Scientist: The target is the PRC-barrel domain-containing protein from Nitrolancea hollandica Lb: MTPPELLMMARIRAGMDVCDSEGVKIGTVEKIYTAADYGVPPPRFAPVVVEPYLRVDSDGKQLFIPFGAISDVTDDCVVLTVIRDRIGEQWWDQKPSFLKG

The starting nanobody, numbered sequentially, is: EVQLVESGGGLVQTGDSLRLSCAASGSLGPGYEAAWFRQAPGKQRELVARVDRYGLLDYADFAKVRFTISRDTAKQTVYLQMSSLRPEDTAVYYCAVNEFFRSYWGQGTQVTVSS

Modelled complex:
Amino acid sequence: MTPPELLMMARIRAGMDVCDSEGVKIGTVEKIYTAADYGVPPPRFAPVVVEPYLRVDSDGKQLFIPFGAISDVTDDCVVLTVIRDRIGEQWWDQKPSFLKG
Amino acid sequence: EVQLVESGGGLVQTGDSLRLSCAASGSLGPGYEAAWFRQAPGKQRELVARVDRYGLLDYADFAKVRFTISRDTAKQTVYLQMSSLRPEDTAVYYCAVNEFFRSYWGQGTQVTVSS
């Protein structure tokens, strides 16, 4: 992650809205997973690099969204790279086993 | 346009090992994630394992000990090494890839484990 991306991501807070790429709100940040929140699964050929995740409440469902899916963070919204119609294709309803809590 | 082709399925006995392969026939960008899903007759499709674009691994509970997902990015190929196979592992196994959050799915390969 580049320094400008790190500054952008550091602005994310629980309670912020999450929007699709067209600015349509799809949910709210519940939790931000960082390296401190990772359970340590047995290593199985995986590199050590850790990608942060968001837990997002979307109409009573939990989504687990990797930071790589975030295109922008505005004062109003965490903006995703995809439109809302494509969210169901992203496997975000599957909690990664390496995340605690 | 990317096509995913699974191979390596077949009929095996309880306790056997099997390696599934999934090769992309078109060019993928460097930041794709990959997964294996399976679907038994009359059941919903379920995640078996996935590898994210940074190489972090995620396994379903039933797969954590007996199955290993891996990826060869130079060959654009995803593998599922299955060991200690049991009859309940019988299913069609599907390969899937997300590239810039576009999804591609393979046709599936049948794995049948006899008792």
């Amino acid at each position: 992650m580049t320094p400008p991306e790190l500054l952008m991501m550091a602005r994310i807070r629980a309670g912020m809205d999450v929007c699709d790429s067209e600015g349509v709100k799809i949910g709210t940040v519940e939790k931000i997973y960082t390296a401190a929140d990772y359970g340590v699964p047995p290593p199985r050929f995986a590199p050590v690099v850790v990608e942060p995740y968001l837990r997002v409440d979307s109409d009573g469902k939990q989504l687990f969204i990797p930071f790589g899916a975030i295109s922008d963070v505005t004062d109003d919204c965490v903006v995703l790279t995809v439109i809302r119609d494509r969210i169901g294709e992203q496997w975000w309803d599957q909690k990664p086993s390496f995340l605690k809590g | 346009e990317v096509q995913l082709v699974e191979s390596g399925g077949g009929l095996v006995q309880t306790g056997d090992s099997l390696r599934l392969s999934c090769a992309a026939s078109g060019s993928l960008g460097p930041g794709y994630e990959a997964a294996w899903f399976r679907q038994a007759p009359g059941k919903q499709r379920e995640l078996v394992a996935r590898v994210d674009r940074y190489g972090l691994l995620d396994y379903a509970d039933f797969a954590k000990v007996r199955f290993t997902i891996s990826r060869d990015t130079a060959k654009q190929t995803v593998y599922l090494q299955m060991s200690s196979l049991r009859p309940e592992d019988t299913a069609v196994y599907y390969c899937a890839v997300n590239e810039f959050f576009r999804s591609y799915w393979g046709q599936g390969t049948q794995v049948t484990v006899s008792s």

Colleague: Every structure and binding outcome here is computed, not measured.

Scientist: The first candidate is R53Y in the binder's CDR2, where the arginine has no reliably modelled contacts. Is binding worse or better?

Colleague: Worse, by prediction. Neither version settles into a dependable pose, so contacts can't explain why.

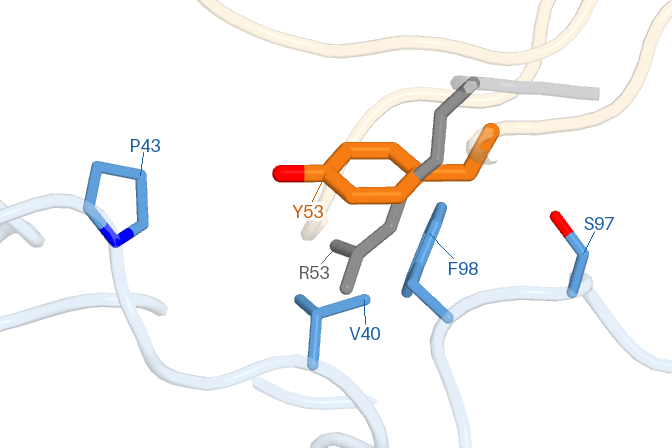
R53Y near target V40, P43, S97 and F98, with the old binder overlaid on the new pose (old side chain gray, new orange, target blue). Throughout, dashed lines are the polar contacts of just the one model drawn; the description keeps to bonds found in a majority of the models.

Scientist: Would you keep V97R with N98R, at CDR3 positions whose partners are also uncertain?

Colleague: Drop them; predicted binding suffers. The pose remains unsettled, and neither mutation can be singled out.

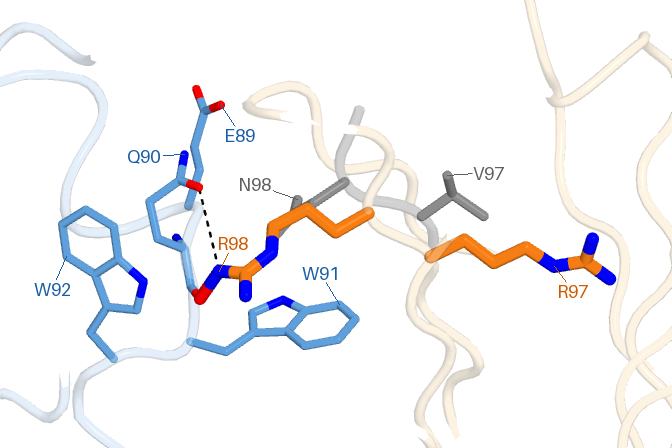
V97R and N98R near target E89, Q90, W91 and W92.

Scientist: Back to the binder's R53, still without defined contacts. Weaker or stronger with R53K?

Colleague: Predicted far stronger, making it the incumbent. A credible pose emerges, with the lysine grazing target E51. Opposite charges may help, but arginine is positive too, so that faint contact hardly explains the gain.

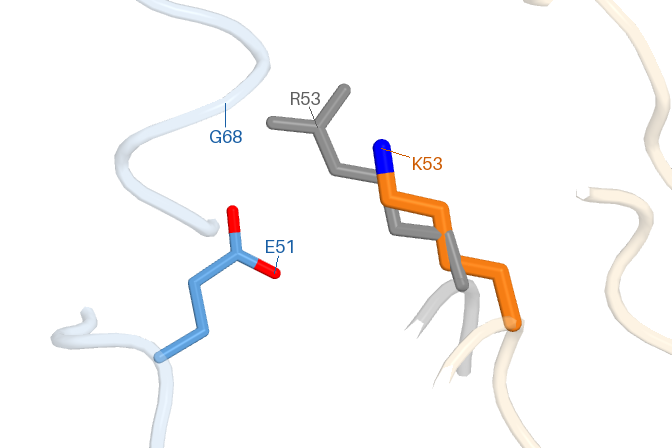
R53K with target E51 and G68.

Scientist: In CDR3, V97 brushes target W91, while F101 rests against target A69, V82 and Q90. Does binding fall with V97L plus F101Y?

Colleague: No, it stays about level in the model, so the incumbent stands. Leucine still only brushes W91. Tyrosine trades A69 for target T81 and retains the backbone hydrogen bond to Q90, while binder S103 loses its bond to W91.

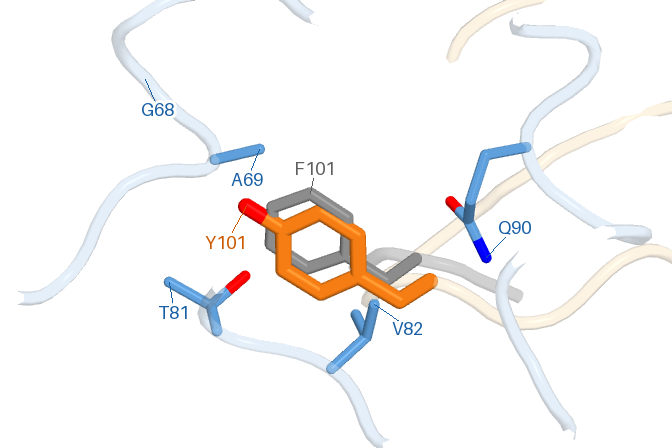
F101Y among target G68, A69, T81, V82 and Q90.

Scientist: CDR2's D58 lies against target P96 and hydrogen-bonds to target S97, including its backbone. Is D58V worse or better?

Colleague: Much worse, the prediction says, with no reliable pose. Valine's side chain cannot hydrogen-bond, which probably removes an anchor.

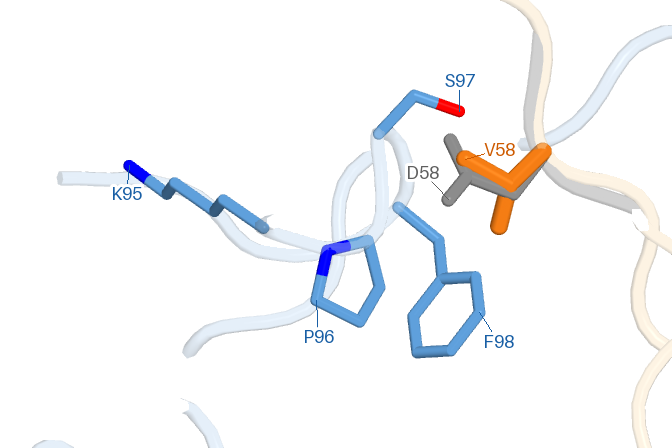
D58V overlaid on the earlier pose, beside target K95, P96, S97 and F98.

Scientist: CDR3's R102 leans on target R86 despite their like charges. Keep or drop R102S?

Colleague: Drop it; predicted binding suffers badly and the pose becomes uncertain. The long side chain's packing, or its charge near target E89, may outweigh any repulsion.

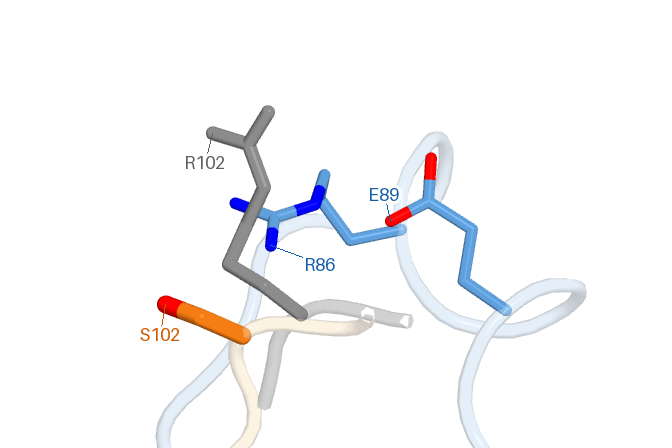
R102S with target R86 and E89.

Scientist: Its neighbour S103 hydrogen-bonds to target E89 and W91. Weaker or stronger with S103G?

Colleague: Neither, as modelled, so serine stays. Glycine preserves only the backbone bond to E89, suggesting the hydroxyl adds little.

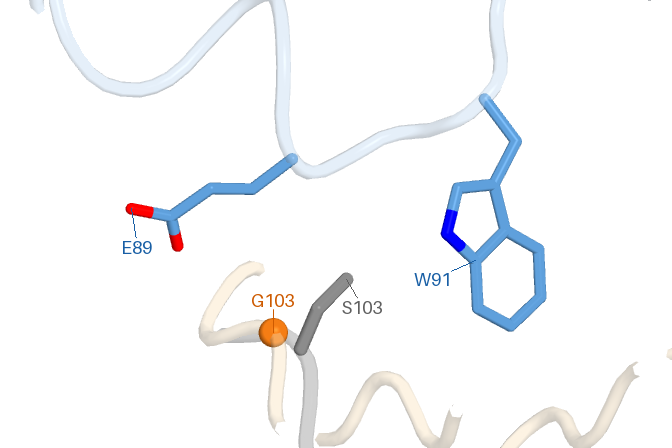
S103G with target E89 and W91.

Scientist: In CDR2, L56 touches target F98, and D58 holds target P96 and S97. Does binding go down with L56F plus D58W?

Colleague: Yes, the prediction falls steeply, and no clear pose remains. Losing the aspartate's bonds could suffice, as with valine, so L56F can't be judged separately.

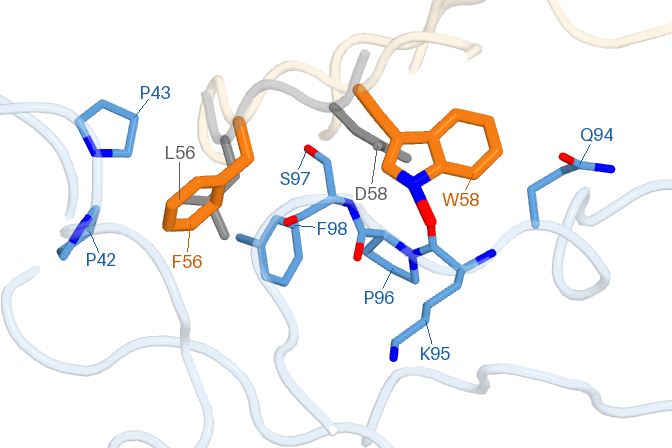
L56F and D58W near target P42, P43 and Q94 through F98.

Scientist: CDR2's D52 only skims target Y53. Is binding worse or better with D52K?

Colleague: Far better in the model, so it joins K53 in a new incumbent. Lysine hydrogen-bonds to target Y53 and meets target F98, while framework W105 gains contact with target W91 and binder S103 rearranges its bonds. Longer reach and a positive charge near target E51 plausibly help.

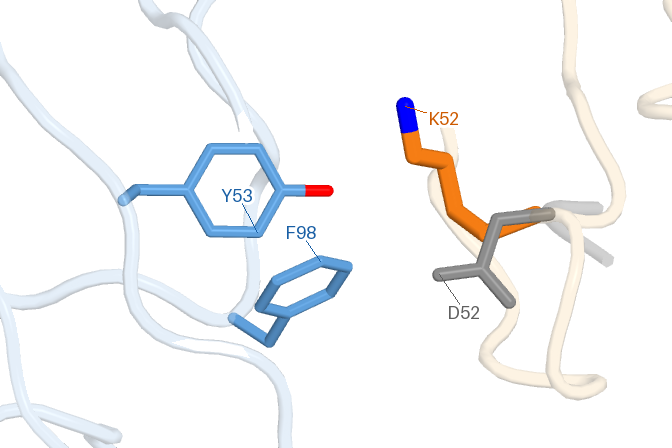
D52K with target Y53 and F98.

Scientist: G29 in CDR1 has no lasting target contact. Would you keep G29F?

Colleague: Either way; predicted binding hardly shifts, and the incumbent remains. The ring finds no steady partner, although binder Y59 gains a backbone bond to target S97.

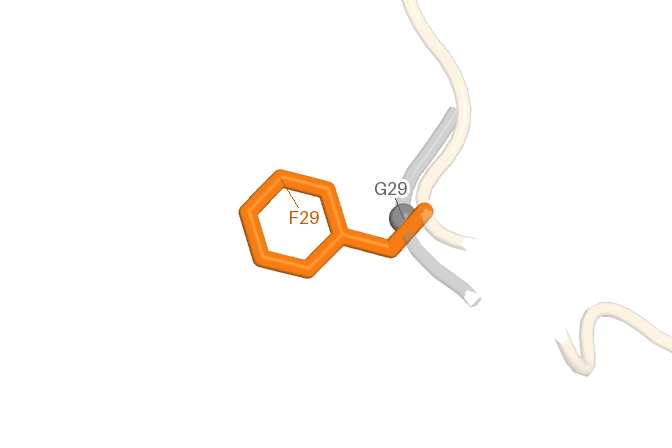
G29F, with no target residue close enough to draw.

Scientist: CDR3's N98 hydrogen-bonds to target Q90 and the backbone of E89, and sits against target W91. Weaker or stronger with N98S?

Colleague: Much weaker, by prediction. Serine still touches W91 but loses both bonds, probably because it is too short. Binder Y54 also loses contact with target E51.

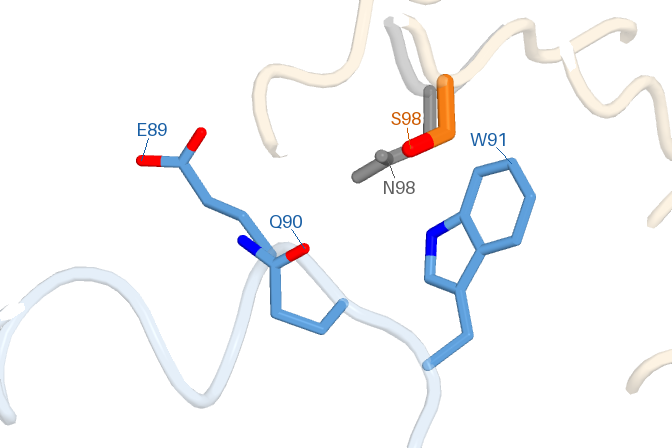
N98S with target E89, Q90 and W91.

Scientist: Now F101Y alone, where the binder's ring meets target A69, V82 and Q90. Does binding decline?

Colleague: No, the prediction holds about level, so phenylalanine stays. Tyrosine retains those contacts, reaches target T81 and hydrogen-bonds to the backbone of target G68. That bond may only repay the cost of taking the hydroxyl out of water.

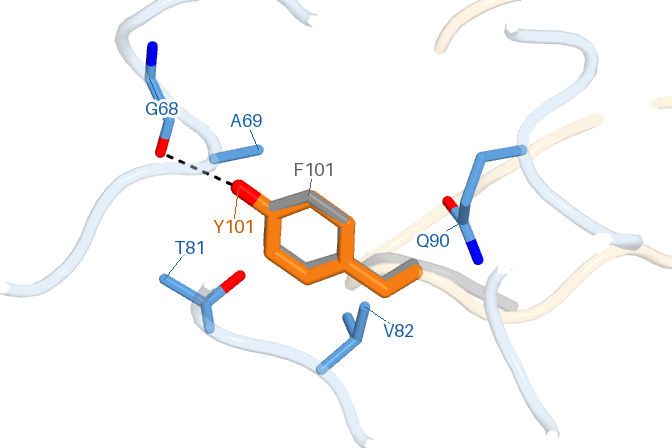
F101Y among target G68, A69, T81, V82 and Q90.

Scientist: CDR2's R50 hydrogen-bonds to the backbones of target W91 and Q94. Worse or better with R50D?

Colleague: Predicted far worse, without a trustworthy pose. Arginine can donate hydrogen bonds to backbone carbonyls, whereas aspartate is short and would likely repel them.

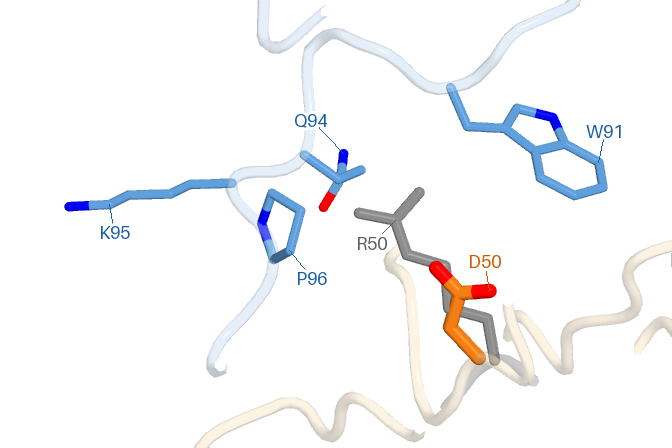
R50D overlaid on the earlier pose, beside target W91, Q94, K95 and P96.

Scientist: CDR2's L57 lightly touches target S97 and F98, and CDR3's E99 has no regular partner. Keep or drop L57P with E99V?

Colleague: Keep them; predicted binding improves, and this becomes the incumbent. Neither gains contacts itself. Instead, binder K52 leaves target Y53 and F98 for a salt bridge with target E51. Binder Y54 moves from E51 to target P47 and pairs backbones with target V49. Proline may reshape CDR2, but the two mutations share the credit.

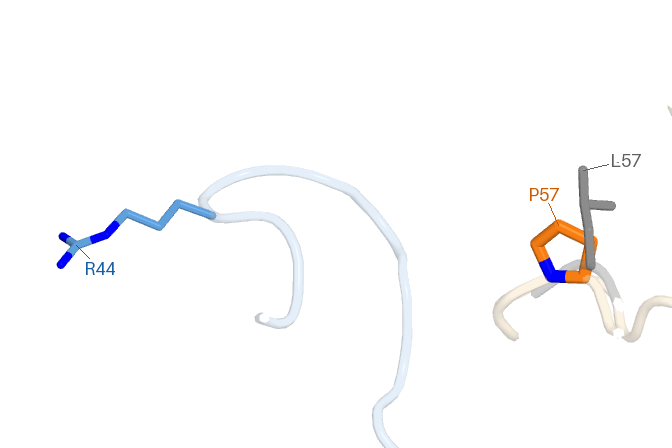
L57P with target R44.

Scientist: Binder R50 still bonds to the backbone at target W91 and Q94. Weaker or stronger with R50F?

Colleague: Far weaker in the model, with no dependable pose. Phenylalanine offers bulk but no hydrogen-bond donor, which this site seems to need.

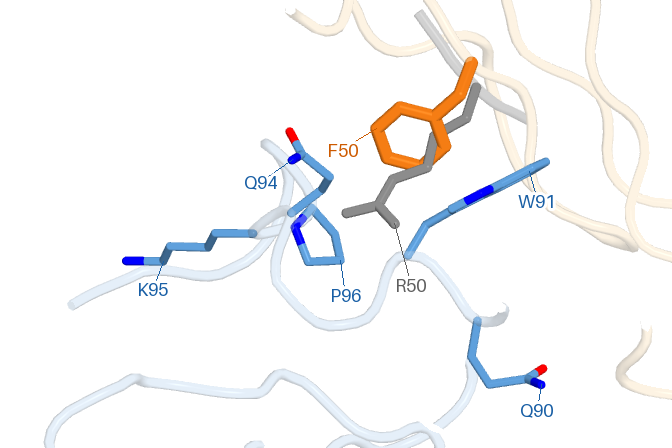
R50F near target Q90, W91, Q94, K95 and P96.

Scientist: What about R50Y plus Y54M, changing that same arginine and the CDR2 tyrosine lying along target P47 and V49? Does binding go down?

Colleague: Yes, sharply, by prediction. Neither new residue holds a steady contact, and binder L56 loses target Y38 and V48. The other R50 results suggest that losing arginine could be enough, leaving methionine's role unclear.

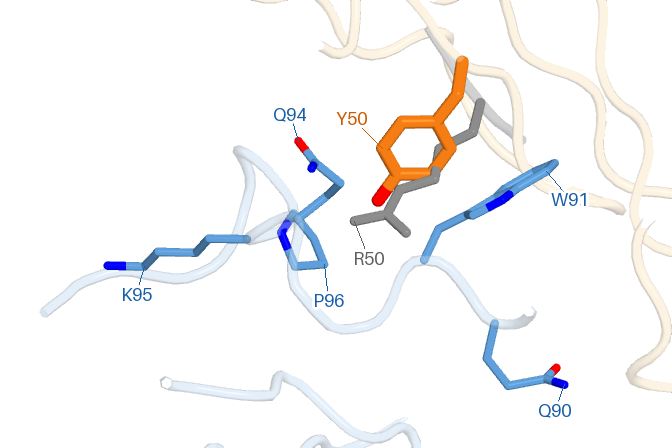
R50Y near target Q90, W91, Q94, K95 and P96.

Scientist: Binder Y54 has those same partners, and binder R102 now forms a salt bridge with target E89 while touching R86. Is Y54E with R102A worse or better?

Colleague: Much worse, as computed, and the pose is unresolved. Glutamate seems ill suited to the nonpolar P47 and V49, and alanine can't form the bridge. Either could be responsible.

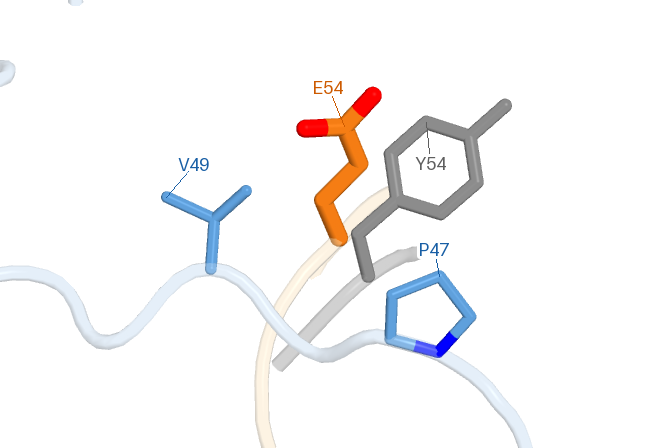
Y54E with target P47 and V49.

Scientist: CDR1's E33 rests against target W91. Would you keep E33K?

Colleague: Drop it; predicted binding suffers greatly. Lysine scarcely reaches W91, binder Y54 loses target V49, and binder D58 loses target F98. Another positive charge near the binder's R50 and K52 may unsettle CDR2.

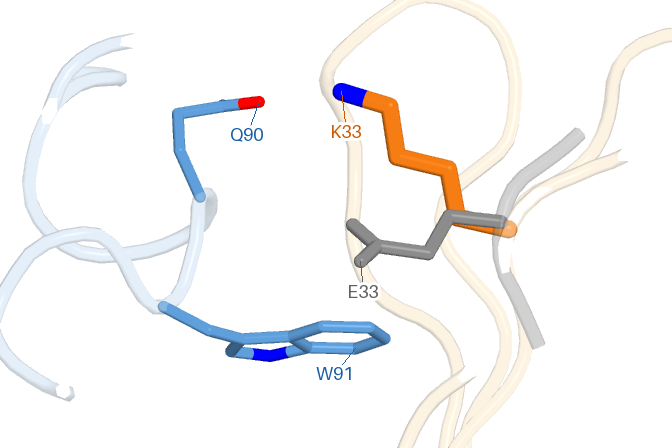
E33K with target Q90 and W91.

Scientist: Which design comes out best overall?

Colleague: The one carrying D52K, R53K, L57P and E99V, predicted to bind far better than the start and with a confidently modelled interface: EVQLVESGGGLVQTGDSLRLSCAASGSLGPGYEAAWFRQAPGKQRELVARVKKYGLPDYADFAKVRFTISRDTAKQTVYLQMSSLRPEDTAVYYCAVNVFFRSYWGQGTQVTVSS

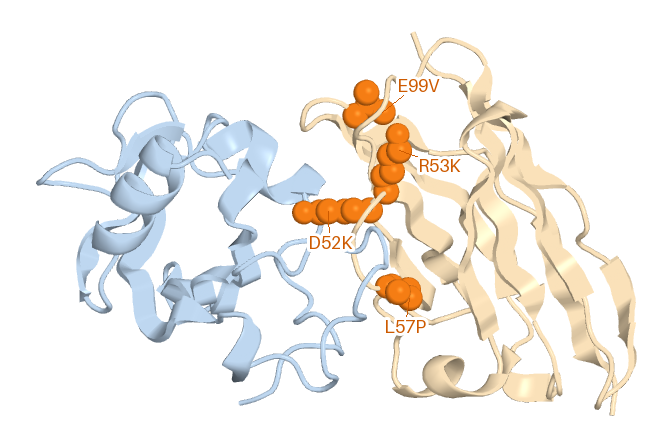
The final complex, target pale blue and binder pale orange, with changed side chains as orange spheres.

Scientist: So what does this target want from a binder?

Colleague: The predictions favor surrounding target W91 with binder E33, A35, F37, A96, N98, S103 and W105. They also favor polar side chains that reach the target's backbone: arginine at binder position 50 for W91 and Q94, aspartate at 58 for S97, and asparagine at 98 for E89.

In CDR2, they favor lysines at 52 and 53, the first pairing with target E51. Binder Y54 and L56 cover the target's P47 to V49 loop, and P57 helps as a pair with V99. In CDR3, either phenylalanine or tyrosine at 101 suits target A69, T81, V82 and Q90, and arginine at 102 suits target E89 despite nearby R86.

Binder positions 29 and 103 tolerate the changes tried. Avoid trading the hydrogen bonds at 50 and 58 for hydrophobic bulk, shortening 98 or 102, or reversing the charge at 33 or 50.